The target is the anti-sigma factor from Nocardiaceae.

Target sequence: MQADATSEVSLSPSGTTPAVTVTVAARHDQLTILRMLTELVAMRNNCTLDQAADLKLAVDQICTLLISSAAPDTEVSCRYTTVDDTFTITLTAFTVGEWYPEQGSLEWRILSALADSIAIDQQPGASGGATESTVTICTRKLV

Starting binder sequence: MSEFEEDVAFIAENIDEVEELGEREDVAFMLRVIARARFEVTEEQARRFRELVRRFREARRRRRQ

In silico complex, binder last:
């Protein structure tokens, strides 16, 4: 580890918190890590207790779907960012086929109630049958 | 089946009307309770959910008269 001890520095805050990113294998037994980390990070970023619980459920549901459709030997990446009063969770995975709930379904309506917005983006994989799926979950903090 | 499971099925079968007739915050609460059922709901959450379902049944009944 070549640590550059000069810490980057002082990036003193400018209203944003440094991003946190975790990457786990796309396996069902990794969901506990994502659930616990989501709740912890949301609380550290001044989400209310109810918001953190709701985000934990949203991440659990979405990651269950992503993992069920994940291409073999791939990972799920979860990135947490805060800009101003918005806490954002970005999930990325490589999926095969359609994995997300139909708009208007009960499942989608439940997800939509857990956060202020949830957006799904899919990009074709470079060489393959897998698609890079990105889910962006935003919640406006009620500090 | 349990009363809670019956209420969940009822809300799911009527979700469009639930969203039309219910207050947005109440509908969101009911949906969050349904989402949490995979872990555990508190007694207070269950009590409030039952009350909201009762109000929805009454509103739906009044509309259909």
């Amino acid at each position: 580890m070549q640590a550059d001890a000069t810490s980057e520095v002082s990036l003193s805050p400018s209203g944003t918190t440094p991003a946190v990113t975790v990457t786990v294998a796309a396996r069902h037994d990794q969901l506990t890590i994502l659930r616990m980390l989501t709740e912890l990070v949301a609380m550290r970023n001044n989400c209310t207790l109810d918001q953190a619980a709701d985000l934990k459920l949203a991440v659990d549901q979405i990651c269950t779907l992503l993992i069920s459709s994940a291409a073999p030997d791939t990972e799920v990446s979860c990135r947490y960012t805060t800009v101003d009063d918005t806490f954002t969770i970005t999930l990325t995975a490589f999926t095969v086929g359609e994995w997300y709930p139909e708009q208007g379904s009960l499942e989608w309506r439940i997800l939509s109630a857990l956060a202020d917005s949830i957006a799904i983006d899919q990009q074709p994989g470079a060489s393959g049958g897998a698609t890079e799926s990105t889910v962006t979950i935003c919640t406006r903090k009620l500090v | 089946m349990s009363e809670f499971e019956e209420d969940v099925a009822f809300i799911a079968e009527n979700i469009d009307e639930v969203e039309e007739l219910g207050e947005r915050e109440d509908v969101a609460f009911m949906l969050r309770v349904i989402a949490r059922a995979r872990f555990e709901v508190t007694e207070e959450q269950a009590r409030r959910f039952r009350e909201l379902v009762r109000r929805f049944r009454e509103a739906r009944r009044r509309r259909r008269q």

The structures and binding effects described here are all computed predictions, not measurements.

What does D16E, a longer acidic side chain in the binder's first helix, do to the starting design?

Result: The mutation is predicted to be harmless, with no gain. Binder D16 forms a salt bridge with target R109, whereas E16 only grazes that arginine, which suggests that this bridge contributes little. The starting design remains the running best.

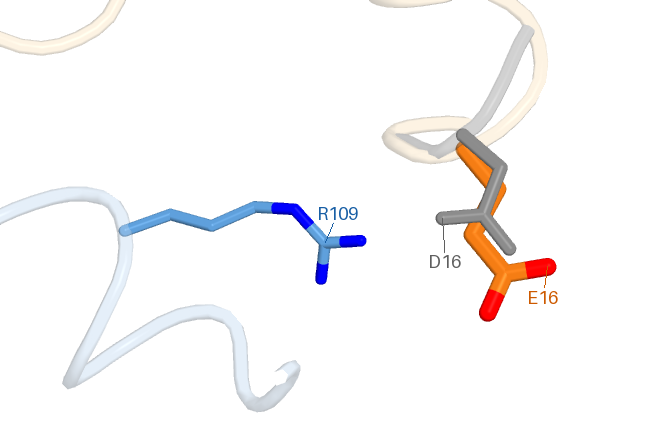
Binder mutation D16E beside target R109, with the old side chain in gray, the new one in orange and the target residue in blue. In every panel, a dashed line is a polar contact in that particular model; the text follows the consensus of the predictions, so the two can differ.

What happens when A35G removes a methyl group from the binder's second helix?

Result: Predicted binding stays about the same, and the mutation is not kept. Binder A35 rests against target L114, while glycine makes only glancing contact with target L57, Q61 and I110. Binder I15 also loses its packing with target L106, a loss the interface appears to tolerate.

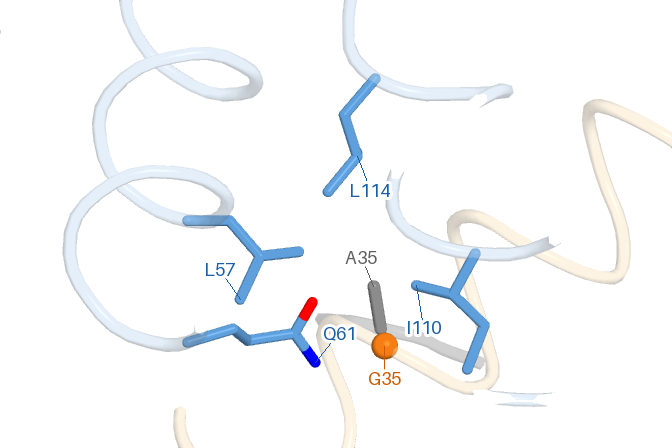
Binder mutation A35G with target L57, Q61, I110 and L114.

How does A35M, a long, flexible side chain at the same position, fare?

Result: This mutant is a poorer predicted binder, so alanine stays. Methionine is chemically suited to a nonpolar neighbor such as target L114, which A35 touches, but the mutant has no reliably modeled binding position. A plausible inference is that the space is too tight for it.

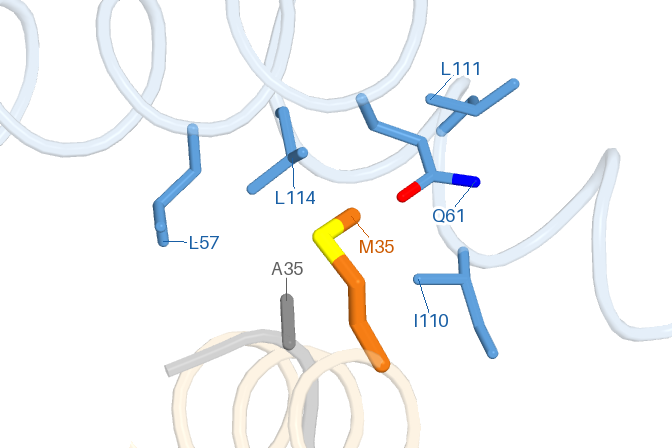
Binder mutation A35M with target L57, Q61, I110, L111 and L114.

What is the effect of L31E, which puts an acid in the second helix?

Result: It is expected to hurt and is dropped. Binder L31 lies against target R109, I110 and A113, and with glutamate the complex becomes uncertain. Although an acid could in principle pair with R109, this patch probably needs a nonpolar partner, since burying a charge is costly.

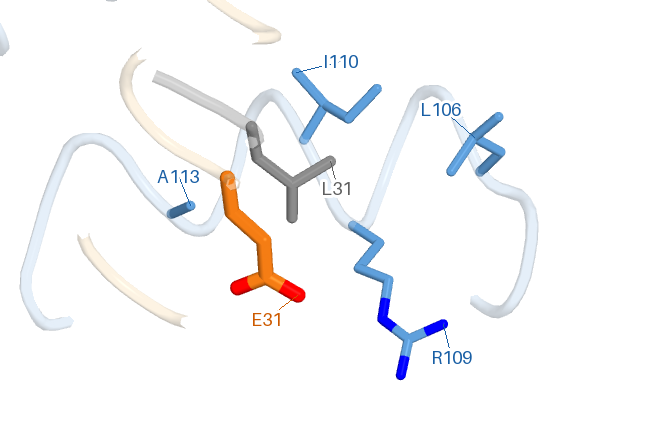
Binder mutation L31E with target L106, R109, I110 and A113.

What does an aromatic ring do in the first helix, as in D16Y?

Result: The change is expected neither to help nor to hurt. In place of the salt bridge to target R109, tyrosine lies against that arginine and hydrogen bonds to the backbone of target G104. Together with D16E, this suggests a tolerant position, and D16 is retained.

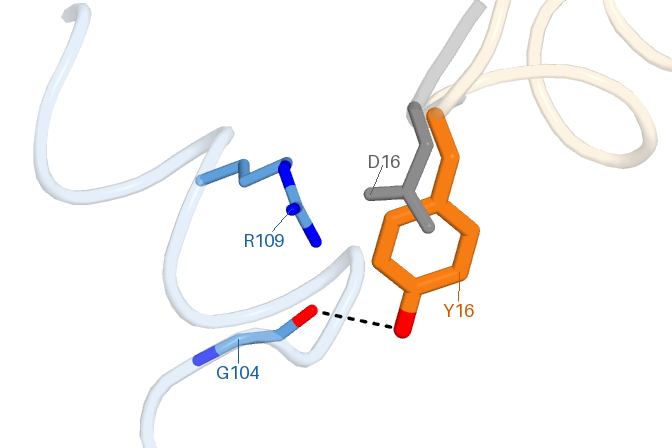
Binder mutation D16Y with target G104 and R109.

How does the design respond to I15E, one residue earlier in that helix?

Result: The mutation is predicted to be harmful and is set aside. Binder I15 nestles against target L106 and R109, but the mutant cannot be placed on the target with confidence. Isoleucine can cover both a leucine and the hydrocarbon stem of an arginine, a role that a charged side chain probably fills poorly.

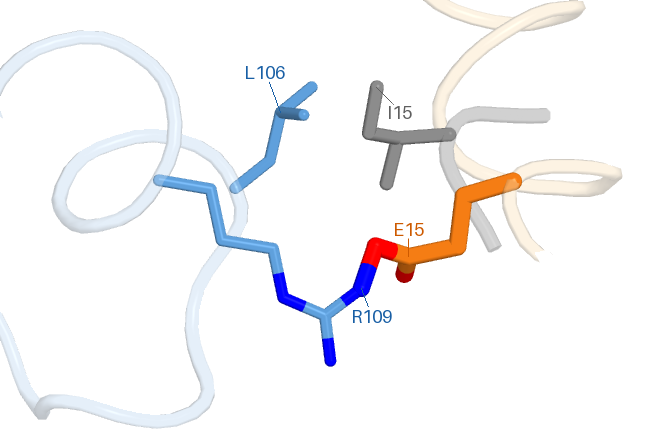
Binder mutation I15E with target L106 and R109.

What if R38L swaps a positive charge in the second helix for a nonpolar group?

Result: The swap is expected to hurt, leaving the running best unchanged. Binder R38 makes a salt bridge with target D60, which leucine cannot do, and no dependable arrangement emerges for the mutant. The charge pair may help to hold this helix in position.

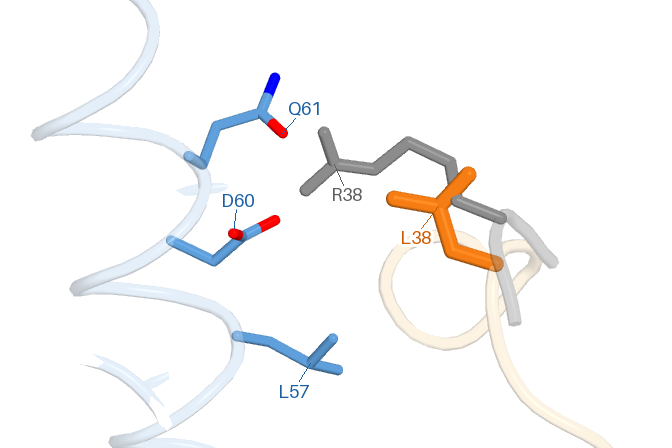
Binder mutation R38L with target L57, D60 and Q61.

How does A35L, a branched side chain in the second helix, compare with alanine?

Result: It gives a poorer predicted binder and is not adopted. Alanine fits against target L114, while leucine leaves the binding geometry unresolved. With glycine tolerated and both methionine and leucine disfavored, size is the likely limit.

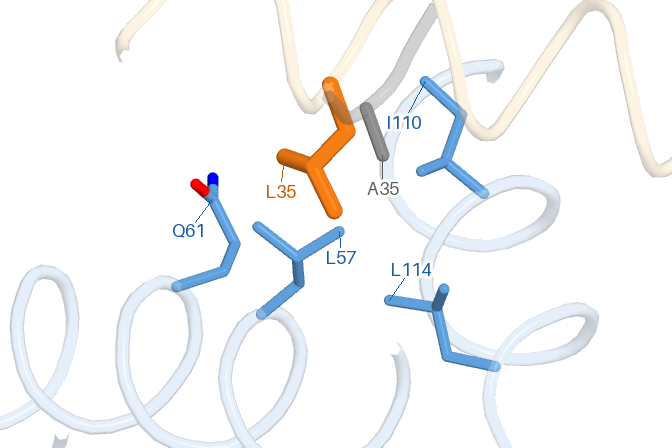
Binder mutation A35L with target L57, Q61, I110 and L114.

What comes of E20A, which removes an acid from the first helix?

Result: It is predicted to be harmless, though it offers no advantage and is not carried forward. Neither glutamate nor alanine keeps a consistent contact with the target here, which fits the lack of effect.

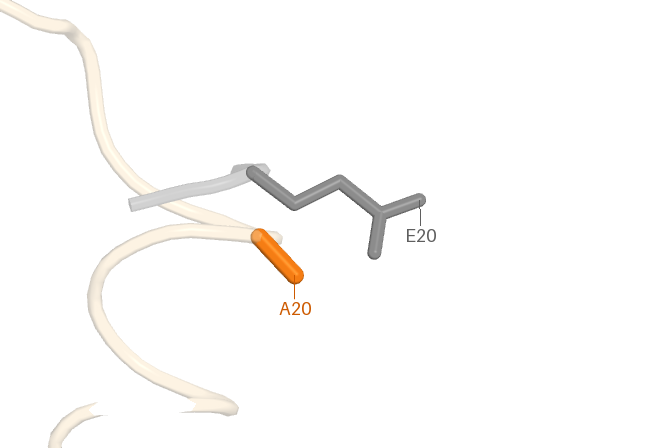
Binder mutation E20A, with no target residue near enough to be drawn.

What happens with L31W, a large aromatic side chain in the second helix?

Result: Tryptophan is predicted to be harmful, so leucine stays. The packing of binder L31 against target R109, I110 and A113 gives way to a complex too uncertain to interpret. Hydrophobic character alone seems insufficient, and the rigid double ring may be too bulky for this patch.

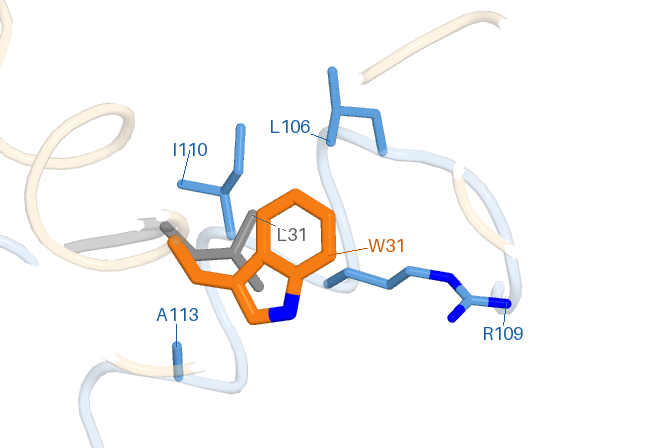
Binder mutation L31W with target L106, R109, I110 and A113.

What does R36A do by cutting a second-helix arginine back to a methyl group?

Result: This mutant is a far better predicted binder and becomes the running best. Binder R36 forms a salt bridge with target D54 and leans on target L57. Alanine gives up the bridge but keeps the L57 contact, and binder F39 gains packing against target R35 and D60. One reading is that the long arginine props the helix away from the target, and that removing it lets the phenylalanine settle in.

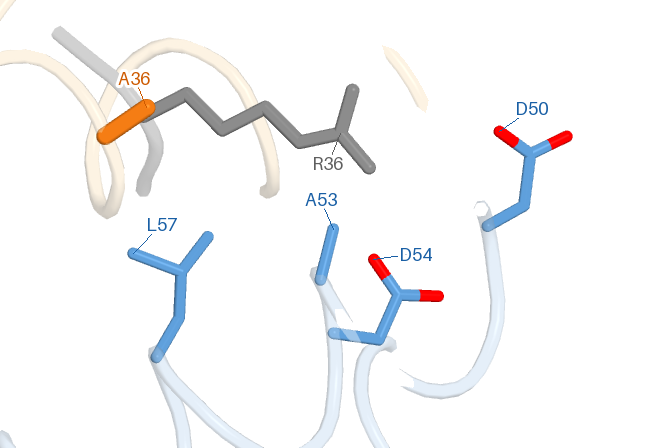
Binder mutation R36A with target D50, A53, D54 and L57.

With R36A in place, how does R38V in the same helix fare?

Result: It is expected to hurt greatly and is discarded. Valine cannot replace the salt bridge from binder R38 to target D60, and the binder's placement becomes unreliable. As with R38L, the missing positive charge is a likely cause, perhaps compounded by valine's low preference for helices.

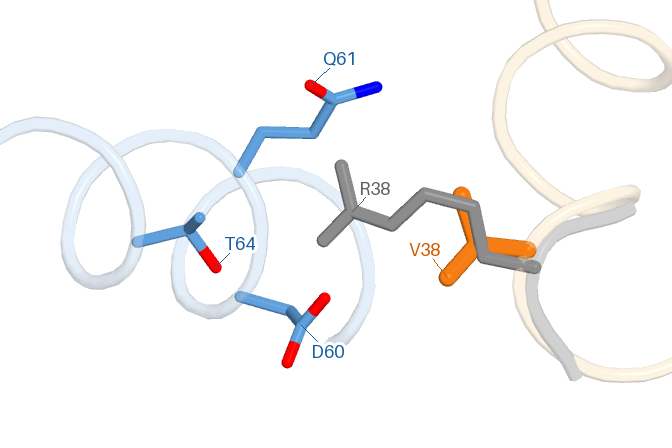
Binder mutation R38V with target D60, Q61 and T64.

What does A35L do now that the neighboring position holds alanine?

Result: It is predicted to be very harmful, and A35 is again retained. In the running best, binder A35 sits against target L57, but leucine yields no trustworthy model of the complex. Shortening the neighbor apparently makes no room for a larger side chain here.

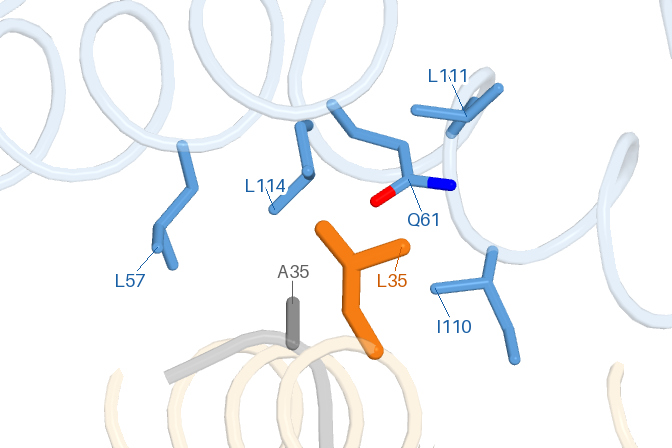
Binder mutation A35L with target L57, Q61, I110, L111 and L114.

What about R38K, which exchanges one basic side chain for another?

Result: Lysine is predicted to be helpful and joins R36A in the running best. It preserves the salt bridge to target D60. Elsewhere, binder R32 gains packing with target A113 and L114, and binder A35 with L114, while binder A36 eases away from target L57. The substitutions at position 38 together suggest that the charge matters and that the slimmer lysine lets the helix sit more favorably.

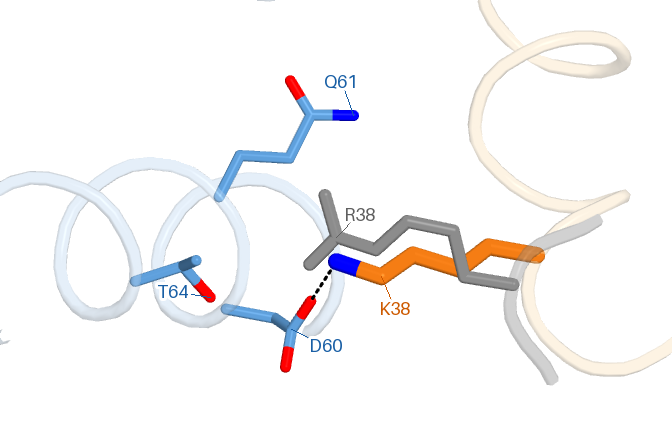
Binder mutation R38K with target D60, Q61 and T64.

How does L31V, a shorter nonpolar side chain in the second helix, affect this design?

Result: The mutant is a much poorer predicted binder and is not kept. Where leucine spans target R109, I110 and A113, valine reaches only I110. Binder R32 also loses its packing with target A113, as does binder A35 with target L114. Given the glutamate and tryptophan outcomes, the site appears to select for leucine's size and shape as well as its nonpolar character.

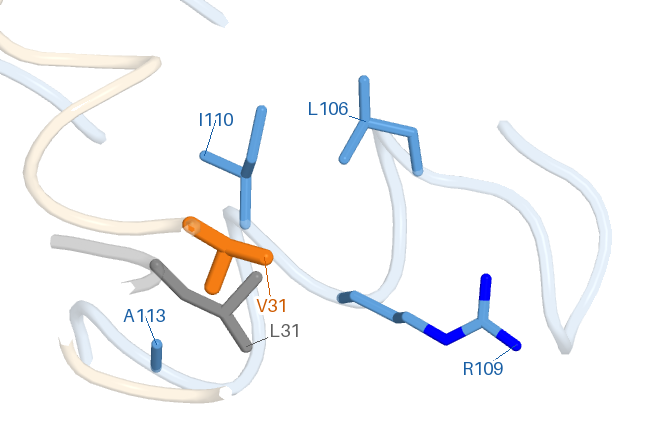
Binder mutation L31V with target L106, R109, I110 and A113.

What happens if A36R restores the original arginine alongside binder K38?

Result: The reversal is expected to hurt badly, so alanine stays. Binder A36 only brushes target L57, whereas arginine presses against it, forms salt bridges with target D50 and D54, and hydrogen bonds to the D50 backbone. Yet binder F39 loses its packing with target R35 and D60, mirroring R36A. The seating of F39 seems to be worth more than these added polar contacts.

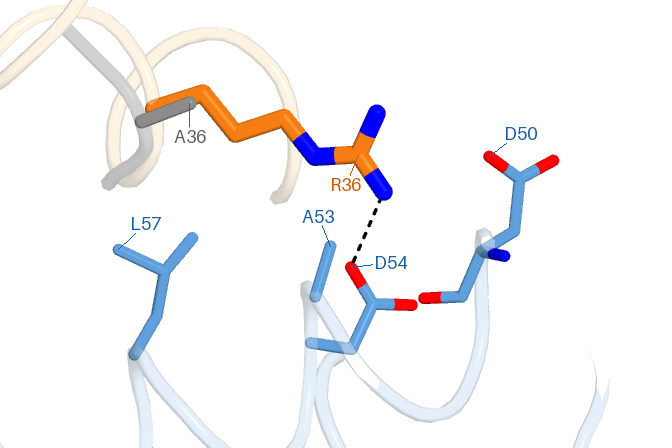
Binder mutation A36R with target D50, A53, D54 and L57.

What is the effect of E19L, which makes a first-helix position nonpolar?

Result: The mutation is predicted to be strongly harmful and is dropped. Binder E19 both lies along target R109 and forms a salt bridge with it, and leucine keeps only the packing. Binder A12 and I34 gain contact with target L106 and I110, respectively, but binder I15 loses its packing with target L106, and binder R32 with target A113 and L114. Unlike the bridge from D16, this one appears important for aligning the interface.

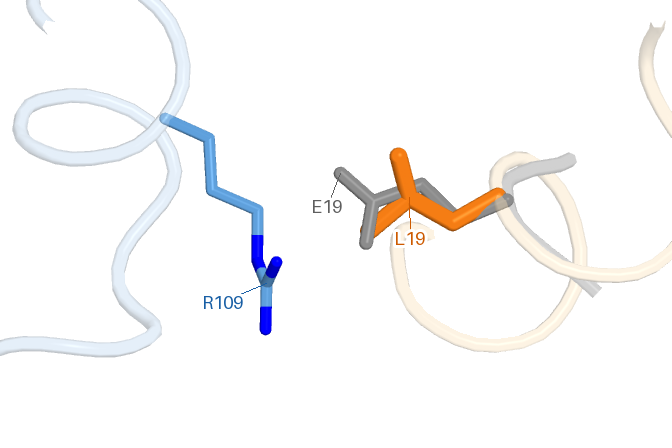
Binder mutation E19L with target R109.

What does A46E do by adding an acid to the binder's third helix?

Result: It is expected to help and is carried into the running best. Neither alanine nor glutamate here has a lasting contact with the target, and the only change at the interface is that binder A35 no longer rests on target L114. The contacts do not explain the gain.

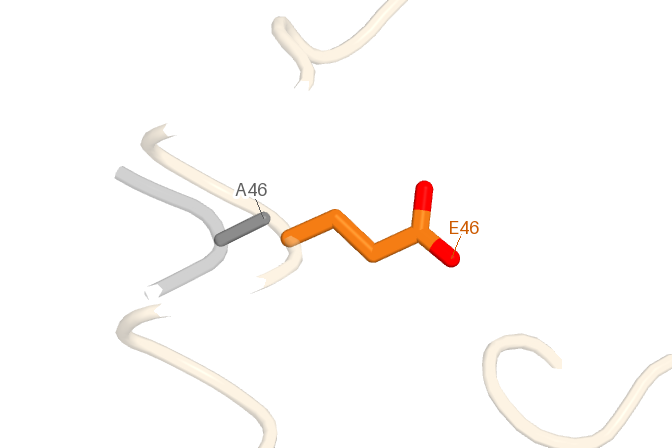
Binder mutation A46E, with no target residue near enough to be drawn.

The best design overall combines R36A, R38K and A46E. It is a far better predicted binder than the starting design, and its interface is modeled with confidence.

Final binder sequence: MSEFEEDVAFIAENIDEVEELGEREDVAFMLRVIAAAKFEVTEEQERRFRELVRRFREARRRRRQ

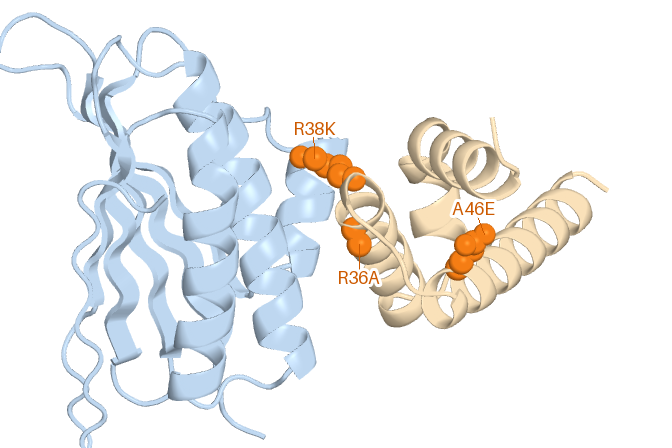
The whole final complex, with the target in pale blue, the binder in pale orange and the side chains that differ from the start as orange spheres.

For this target, the predictions favor closely fitted nonpolar side chains supported by specific charge pairs. On the binder's first helix, that means a hydrophobic I15 against target L106 and R109, and an acidic E19 paired with R109. On the second, it means leucine at position 31 across target R109, I110 and A113, and a positive charge at 38 for target D60, with lysine preferred to arginine. Binder R32, which bridges to target D54 and lies against A113 and L114, and binder F39, which rests on target R35, L57 and D60, complete the modeled interface, though neither is tested by mutation.

The predictions also favor small side chains in the second helix: alanine or glycine at binder position 35, and alanine at 36. Positions 16 and 20 tolerate the substitutions tried, and glutamate is preferred to alanine at 46 for no evident contact reason. They disfavor bulk at 35, an acid at 15 or 31, tryptophan or valine at 31, and nonpolar replacements at 19 or 38. Arginine at 36 is disfavored despite its salt bridges, so a side chain is best judged by how the whole interface responds to it.